Q: What is the target, and where does the binder sit?

A: It is an HPr family phosphocarrier protein from Bacillaceae. The binder, a nanobody, is modelled against an exposed stretch of β-strands and a neighboring helix. All structures and binding effects here are inferred by computation, not observed.

Q: The target sequence is: MNNLIELEVMLTEKQTVVELSQCLQSYKAEIYLQKVLNGVVHEVNLKSLLGLINVRLKNGDHVTVFAEGPEAAGAVQAVAAFLSGKQRS

The starting nanobody is: QVQLVESGGGLVQAGGSLRLSCAASGRTSSIYVMGWFRQAPGKEREFVAAIIWSGGRTYYADSVKGRFTISRDNAKNTVYLQMNSLKPEDTAVYYCAADDLHIFTGAPDYYDYWGQGTQVTVSS

How do they meet?

A: Numbering runs sequentially along each chain, without an antibody scheme. The binder's CDR3 follows the target strand from Val41 to Val44 and reaches the helical residues Leu50, Gly51, Asn54 and Val55. In CDR2, binder Arg57 and Tyr59 both meet target Glu43. Each variant is compared with the incumbent, the best design so far.

Q: What does the binder mutation p.Arg57Asn do?

A: Predicted affinity falls sharply. Arg57 lies against target Tyr32 and Phe66 and forms salt bridges with Glu43 and Glu68. Short, neutral asparagine probably cannot replace that reach or charge, and the variant has no reliably modelled position on the target.

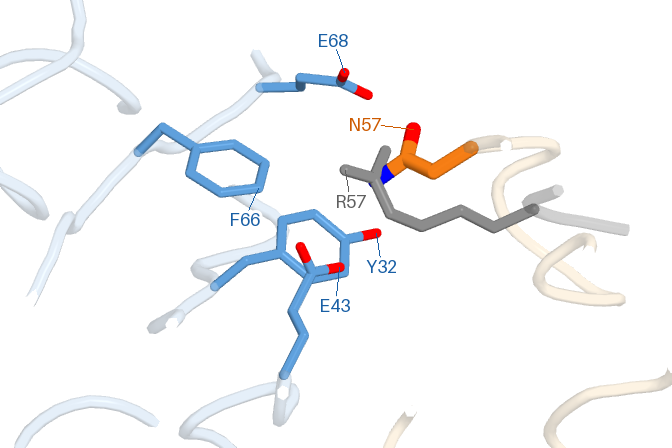
Position 57 in p.Arg57Asn with target Tyr32, Glu43, Phe66 and Glu68; in close-ups, old side chains are gray, new ones orange and target residues blue. Throughout, dashed lines are the polar contacts of just the one model drawn; the text counts only contacts that most of the models share.

Q: And p.Leu101Phe, in CDR3?

A: It ranks worse. Leu101 rests against target Asn54 and shares a backbone hydrogen bond with it. A rigid ring may fit that spot less easily, though the variant's placement is too uncertain to tell.

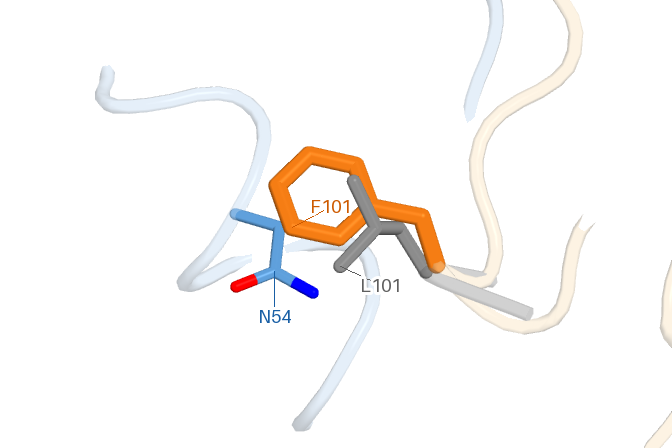
The mutation p.Leu101Phe beside target Asn54.

Q: How does p.Ile103Trp + p.Thr105Lys fare?

A: The calculation strongly disfavors it. Ile103 nestles among target Val44, Gly51, Asn54 and Val55, while Thr105 touches and hydrogen-bonds to His42. Both replacements are larger and could crowd the interface, but no dependable arrangement emerges, and their effects cannot be separated.

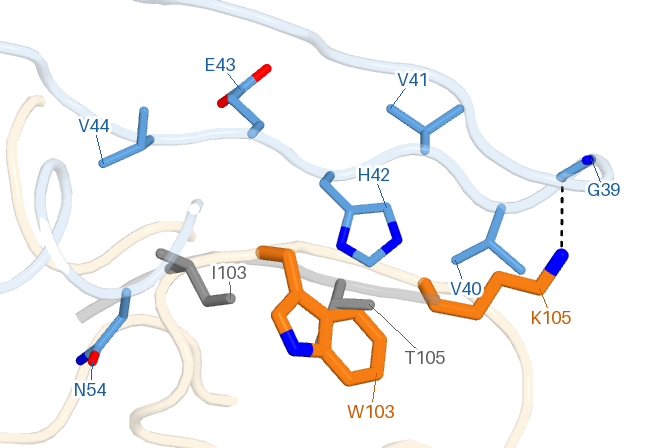
The pair p.Ile103Trp + p.Thr105Lys with target Gly39 through Val44, and Asn54.

Q: What about p.His102Tyr + p.Ile103Thr?

A: This ranks far worse, with the binding geometry unresolved. His102 normally leans on target Leu50. Threonine brings a hydroxyl and less hydrocarbon into the largely nonpolar site of Ile103, a plausible cost, although either mutation could contribute.

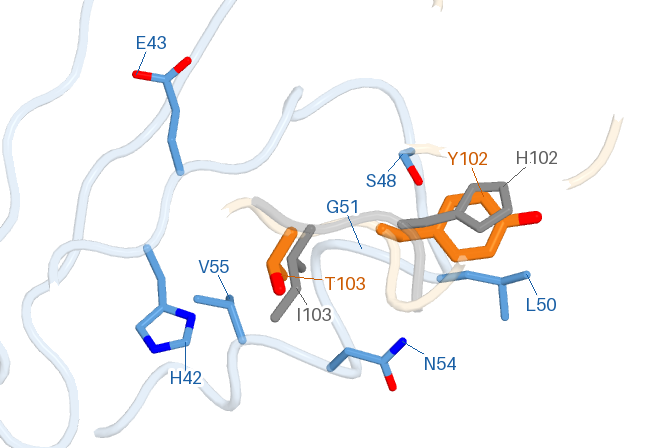
The pair p.His102Tyr + p.Ile103Thr near target His42, Leu50, Gly51, Asn54 and Val55.

Q: And p.His102Tyr + p.Gly106Leu?

A: The pair is predicted to be very damaging. Besides replacing the histidine against target Leu50, it adds bulk where the backbone of Gly106 hydrogen-bonds to that of target Val41. Crowding is possible, but the complex is too poorly defined to show it.

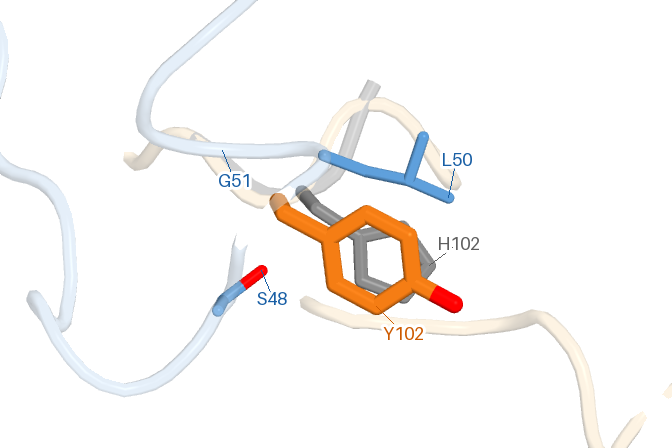
The p.His102Tyr part of this variant, with target Ser48, Leu50 and Gly51.

Q: What does p.His102Tyr do alone?

A: It ranks worse, though less severely than either pair, suggesting that its partners add costs of their own. Tyrosine may be too long for histidine's place against target Leu50; its own contacts cannot be assigned reliably.

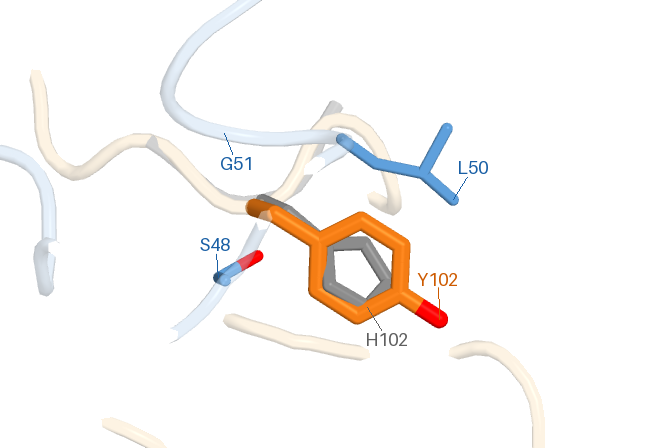
The single mutation p.His102Tyr beside target Ser48, Leu50 and Gly51.

Q: How about p.Thr105Ser?

A: Predicted affinity rises greatly, and this variant becomes the incumbent. Serine keeps the hydrogen bond to target His42 but gives up threonine's methyl group and its packing against that residue. The hydroxyl may settle more comfortably without the methyl, although the contacts alone do not explain so large a gain.

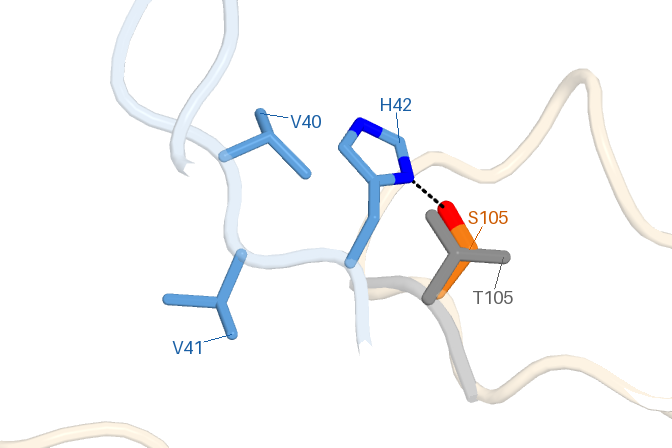
The mutation p.Thr105Ser with target Val40, Val41 and His42.

Q: With Ser105 carried forward, what does p.Tyr110Asn do?

A: The calculation disfavors it. Tyr110, later in CDR3, lies against target His42, whereas asparagine only grazes it. Losing the broad aromatic surface is the likely cost.

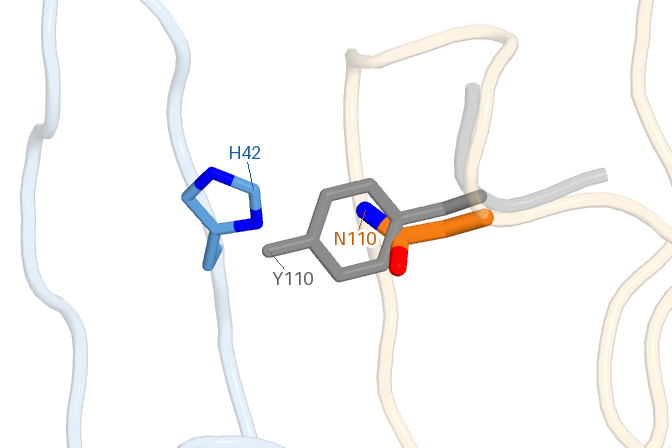
The mutation p.Tyr110Asn next to target His42.

Q: And p.Arg57Tyr + p.His102Asn?

A: It ranks far below the incumbent. There, Arg57 touches target Tyr32 and Phe66 and pairs with Glu43, while His102 meets Leu50. The variant removes both the positive charge and the histidine ring, and cannot be placed with confidence. Neither mutation can be singled out.

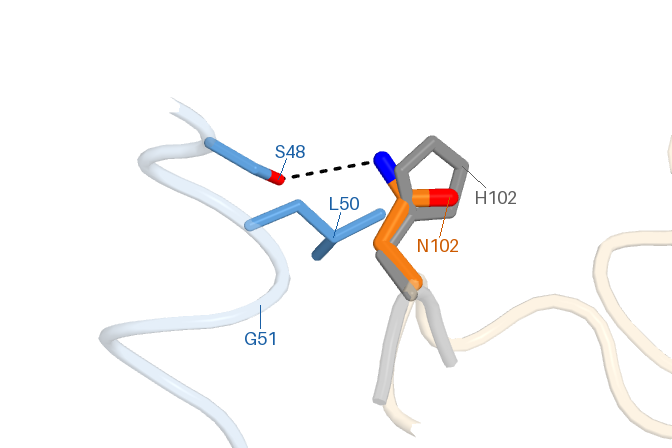
The p.His102Asn part of this variant, with target Ser48, Leu50 and Gly51.

Q: What happens with p.Leu101Ile + p.Phe104Asn?

A: Predicted affinity falls steeply, and the docking becomes uncertain. Phe104 covers target Val41 and Glu43 and forms a backbone-to-backbone hydrogen bond with Glu43. Asparagine could keep that bond but offers little nonpolar surface. Isoleucine, branched nearer its backbone, might also disturb the contact of position 101 with target Asn54.

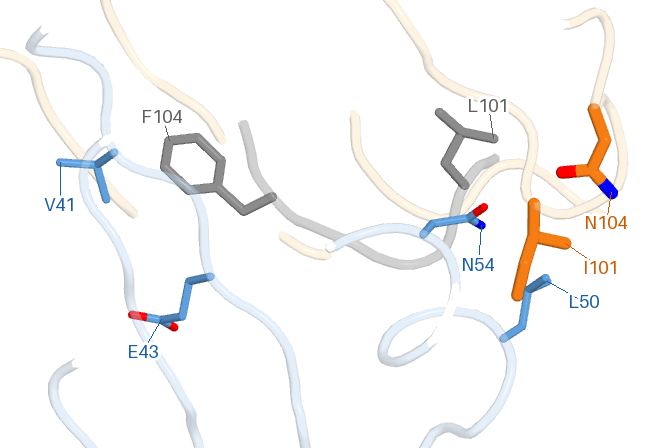
The pair p.Leu101Ile + p.Phe104Asn, laid onto the earlier design's pose, with target Val41, Glu43, Leu50 and Asn54.

Q: What about p.Arg57Tyr + p.Gly106Ser?

A: The pair is predicted to be tolerated, ranking about level, so the incumbent stays. Tyr57 makes no lasting target contact, giving up arginine's packing and salt bridge. Ser106 keeps the backbone pairing with target Val41 and adds a hydrogen bond to that residue's backbone. Binder Ile103 also trades contact with Gly51 for His42. A gain at 106 may offset a loss at 57, but neither is isolated.

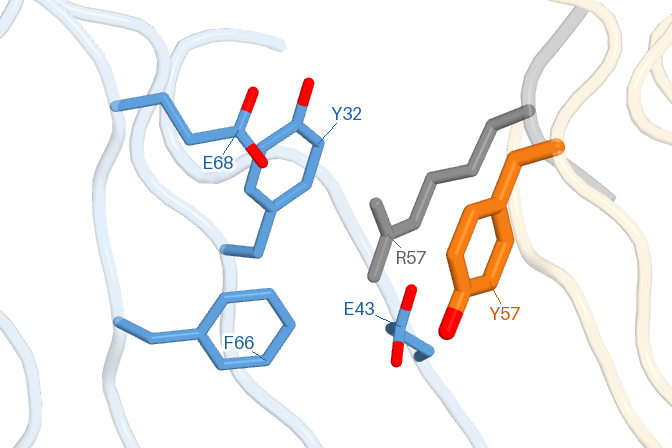
The p.Arg57Tyr part of this variant, with target Tyr32, Glu43, Phe66 and Glu68.

Q: And p.Phe104Tyr + p.Gly106Phe?

A: This is strongly disfavored by the calculation. It adds a hydroxyl to the ring over target Val41 and Glu43, and a whole ring where glycine pairs with Val41. Either could upset the close strand pairing, but no trustworthy geometry shows which does.

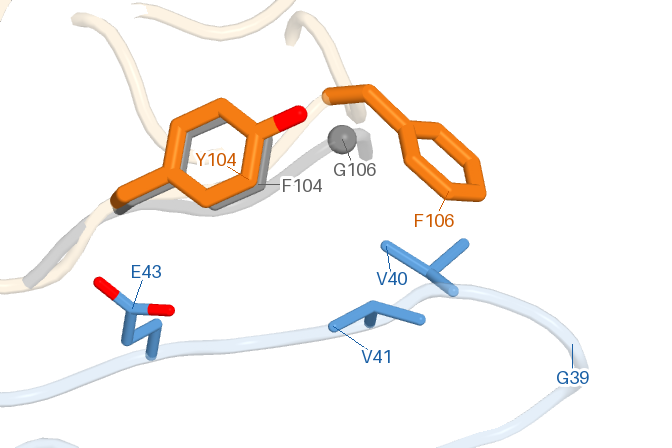
The pair p.Phe104Tyr + p.Gly106Phe with target Gly39, Val40, Val41 and Glu43.

Q: How does p.Arg57Glu fare?

A: It ranks far worse and finds no convincing fit. A negative charge replaces the positive partner of target Glu43, with Glu68 also nearby, so repulsion is a reasonable inference.

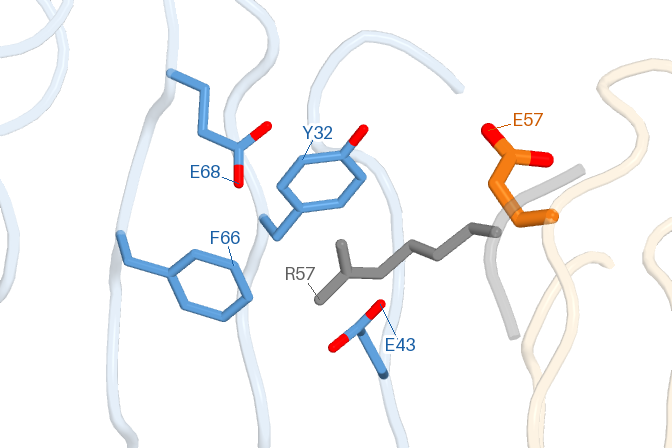
The mutation p.Arg57Glu with target Tyr32, Glu43, Phe66 and Glu68.

Q: What does p.Gly106Leu do by itself?

A: It is predicted to be severely damaging, leaving the complex ill-defined. Since serine preserves the backbone bond to target Val41, glycine itself seems unnecessary; leucine is more likely too bulky or too nonpolar so near the target's backbone.

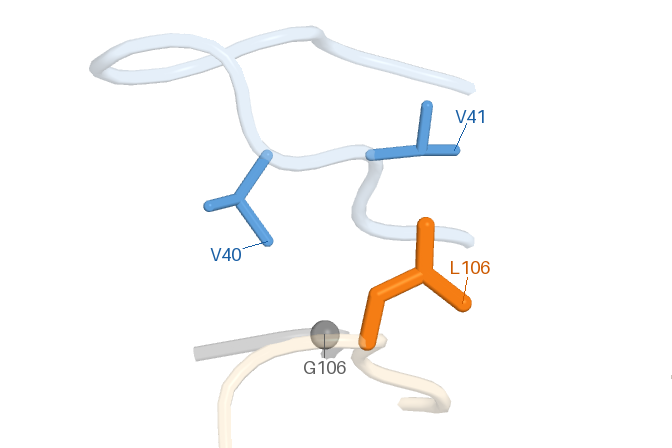
The mutation p.Gly106Leu beside target Val40 and Val41.

Q: And p.Arg57Lys?

A: Predicted affinity falls. Lysine retains contact with target Tyr32 and the salt bridge to Glu43, but misses Phe66. Binder Ile103 also slips away from Val44 and Gly51, while Ser105 gains packing against His42. Charge alone seems insufficient; arginine's flat guanidinium group may suit these aromatic residues better.

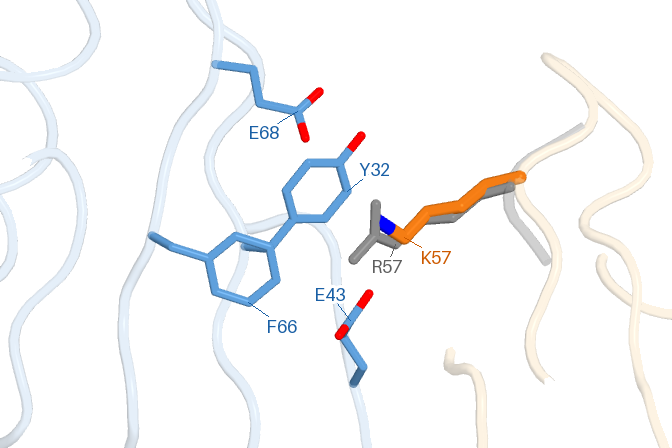
The mutation p.Arg57Lys with target Tyr32, Glu43, Phe66 and Glu68.

Q: What about p.Ala107Pro + p.Tyr110Trp?

A: The calculation ranks it far worse. Ala107 only brushes target Val40 and His42, while Tyr110 rests on His42. Proline could constrain the loop and tryptophan could crowd the histidine, but with the variant's placement in doubt, both remain guesses.

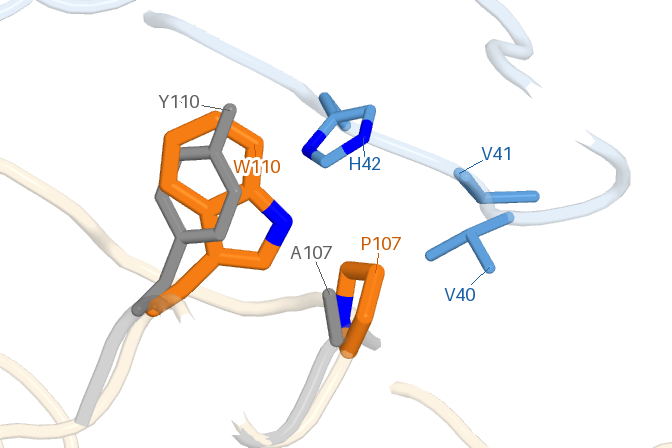
The pair p.Ala107Pro + p.Tyr110Trp, laid onto the earlier design's pose, with target Val40, Val41 and His42.

Q: And p.Gly106Ser + p.Ala107Gly?

A: The pair is predicted to be advantageous and becomes the incumbent. Ser106 again keeps the backbone pairing with target Val41 and adds a hydrogen bond to its backbone. Gly107 just skims Val40, losing alanine's faint contact with His42. The added bond may help, as may glycine's flexibility, but the credit belongs to the pair.

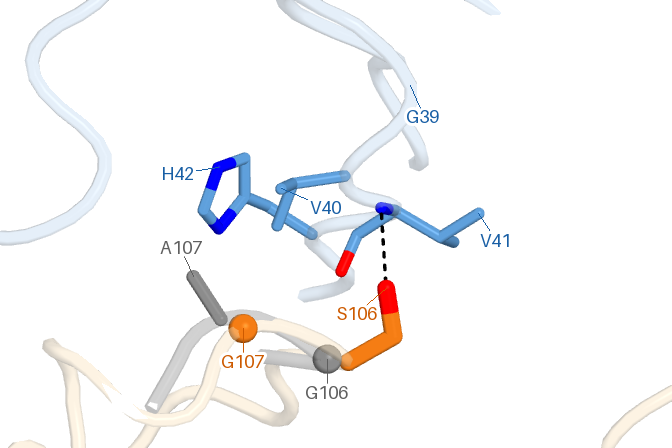
The pair p.Gly106Ser + p.Ala107Gly with target Gly39, Val40, Val41 and His42.

Q: Which design is best overall?

A: The one carrying p.Thr105Ser + p.Gly106Ser + p.Ala107Gly. It ranks far better than the start, and its interface is predicted with confidence.

Its sequence is: QVQLVESGGGLVQAGGSLRLSCAASGRTSSIYVMGWFRQAPGKEREFVAAIIWSGGRTYYADSVKGRFTISRDNAKNTVYLQMNSLKPEDTAVYYCAADDLHIFSSGPDYYDYWGQGTQVTVSS

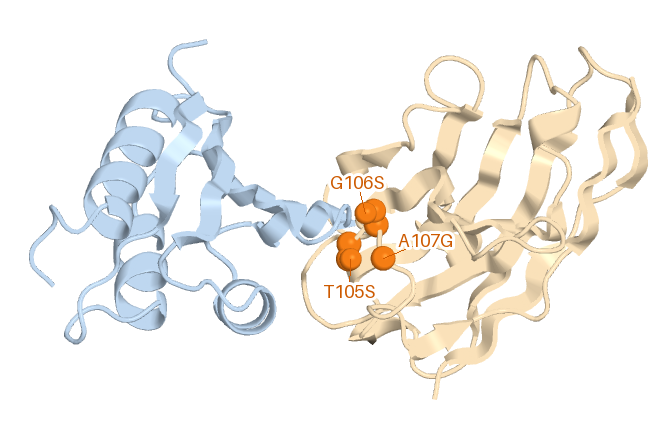
The final complex, with the target pale blue, the binder pale orange and side chains that differ from the start as orange spheres.

Q: What does this target want from a binder?

A: The predictions favor a CDR3 that pairs its backbone with target Val41 and Glu43 through binder positions 106 and 104. They favor small side chains there and just beyond: serine at 105 for hydrogen bonding to His42, and serine at 106 together with glycine at 107.

Around these, the best design keeps nonpolar Ile103 against target Val44, Gly51 and Val55, and Phe104 over Val41 and Glu43, although neither binder residue is varied alone. It also keeps Leu101 at target Asn54, His102 on Leu50 and aromatic Tyr110 on His42. In CDR2, arginine is the preferred residue at 57, meeting target Tyr32, Phe66, Glu43 and Glu68, while the unvaried Tyr59 hydrogen-bonds to Glu43.

The calculations argue against glutamate, asparagine or even lysine at 57, larger rings at 101 or 102, a bulky nonpolar side chain at 106, and asparagine in place of the ring at 110.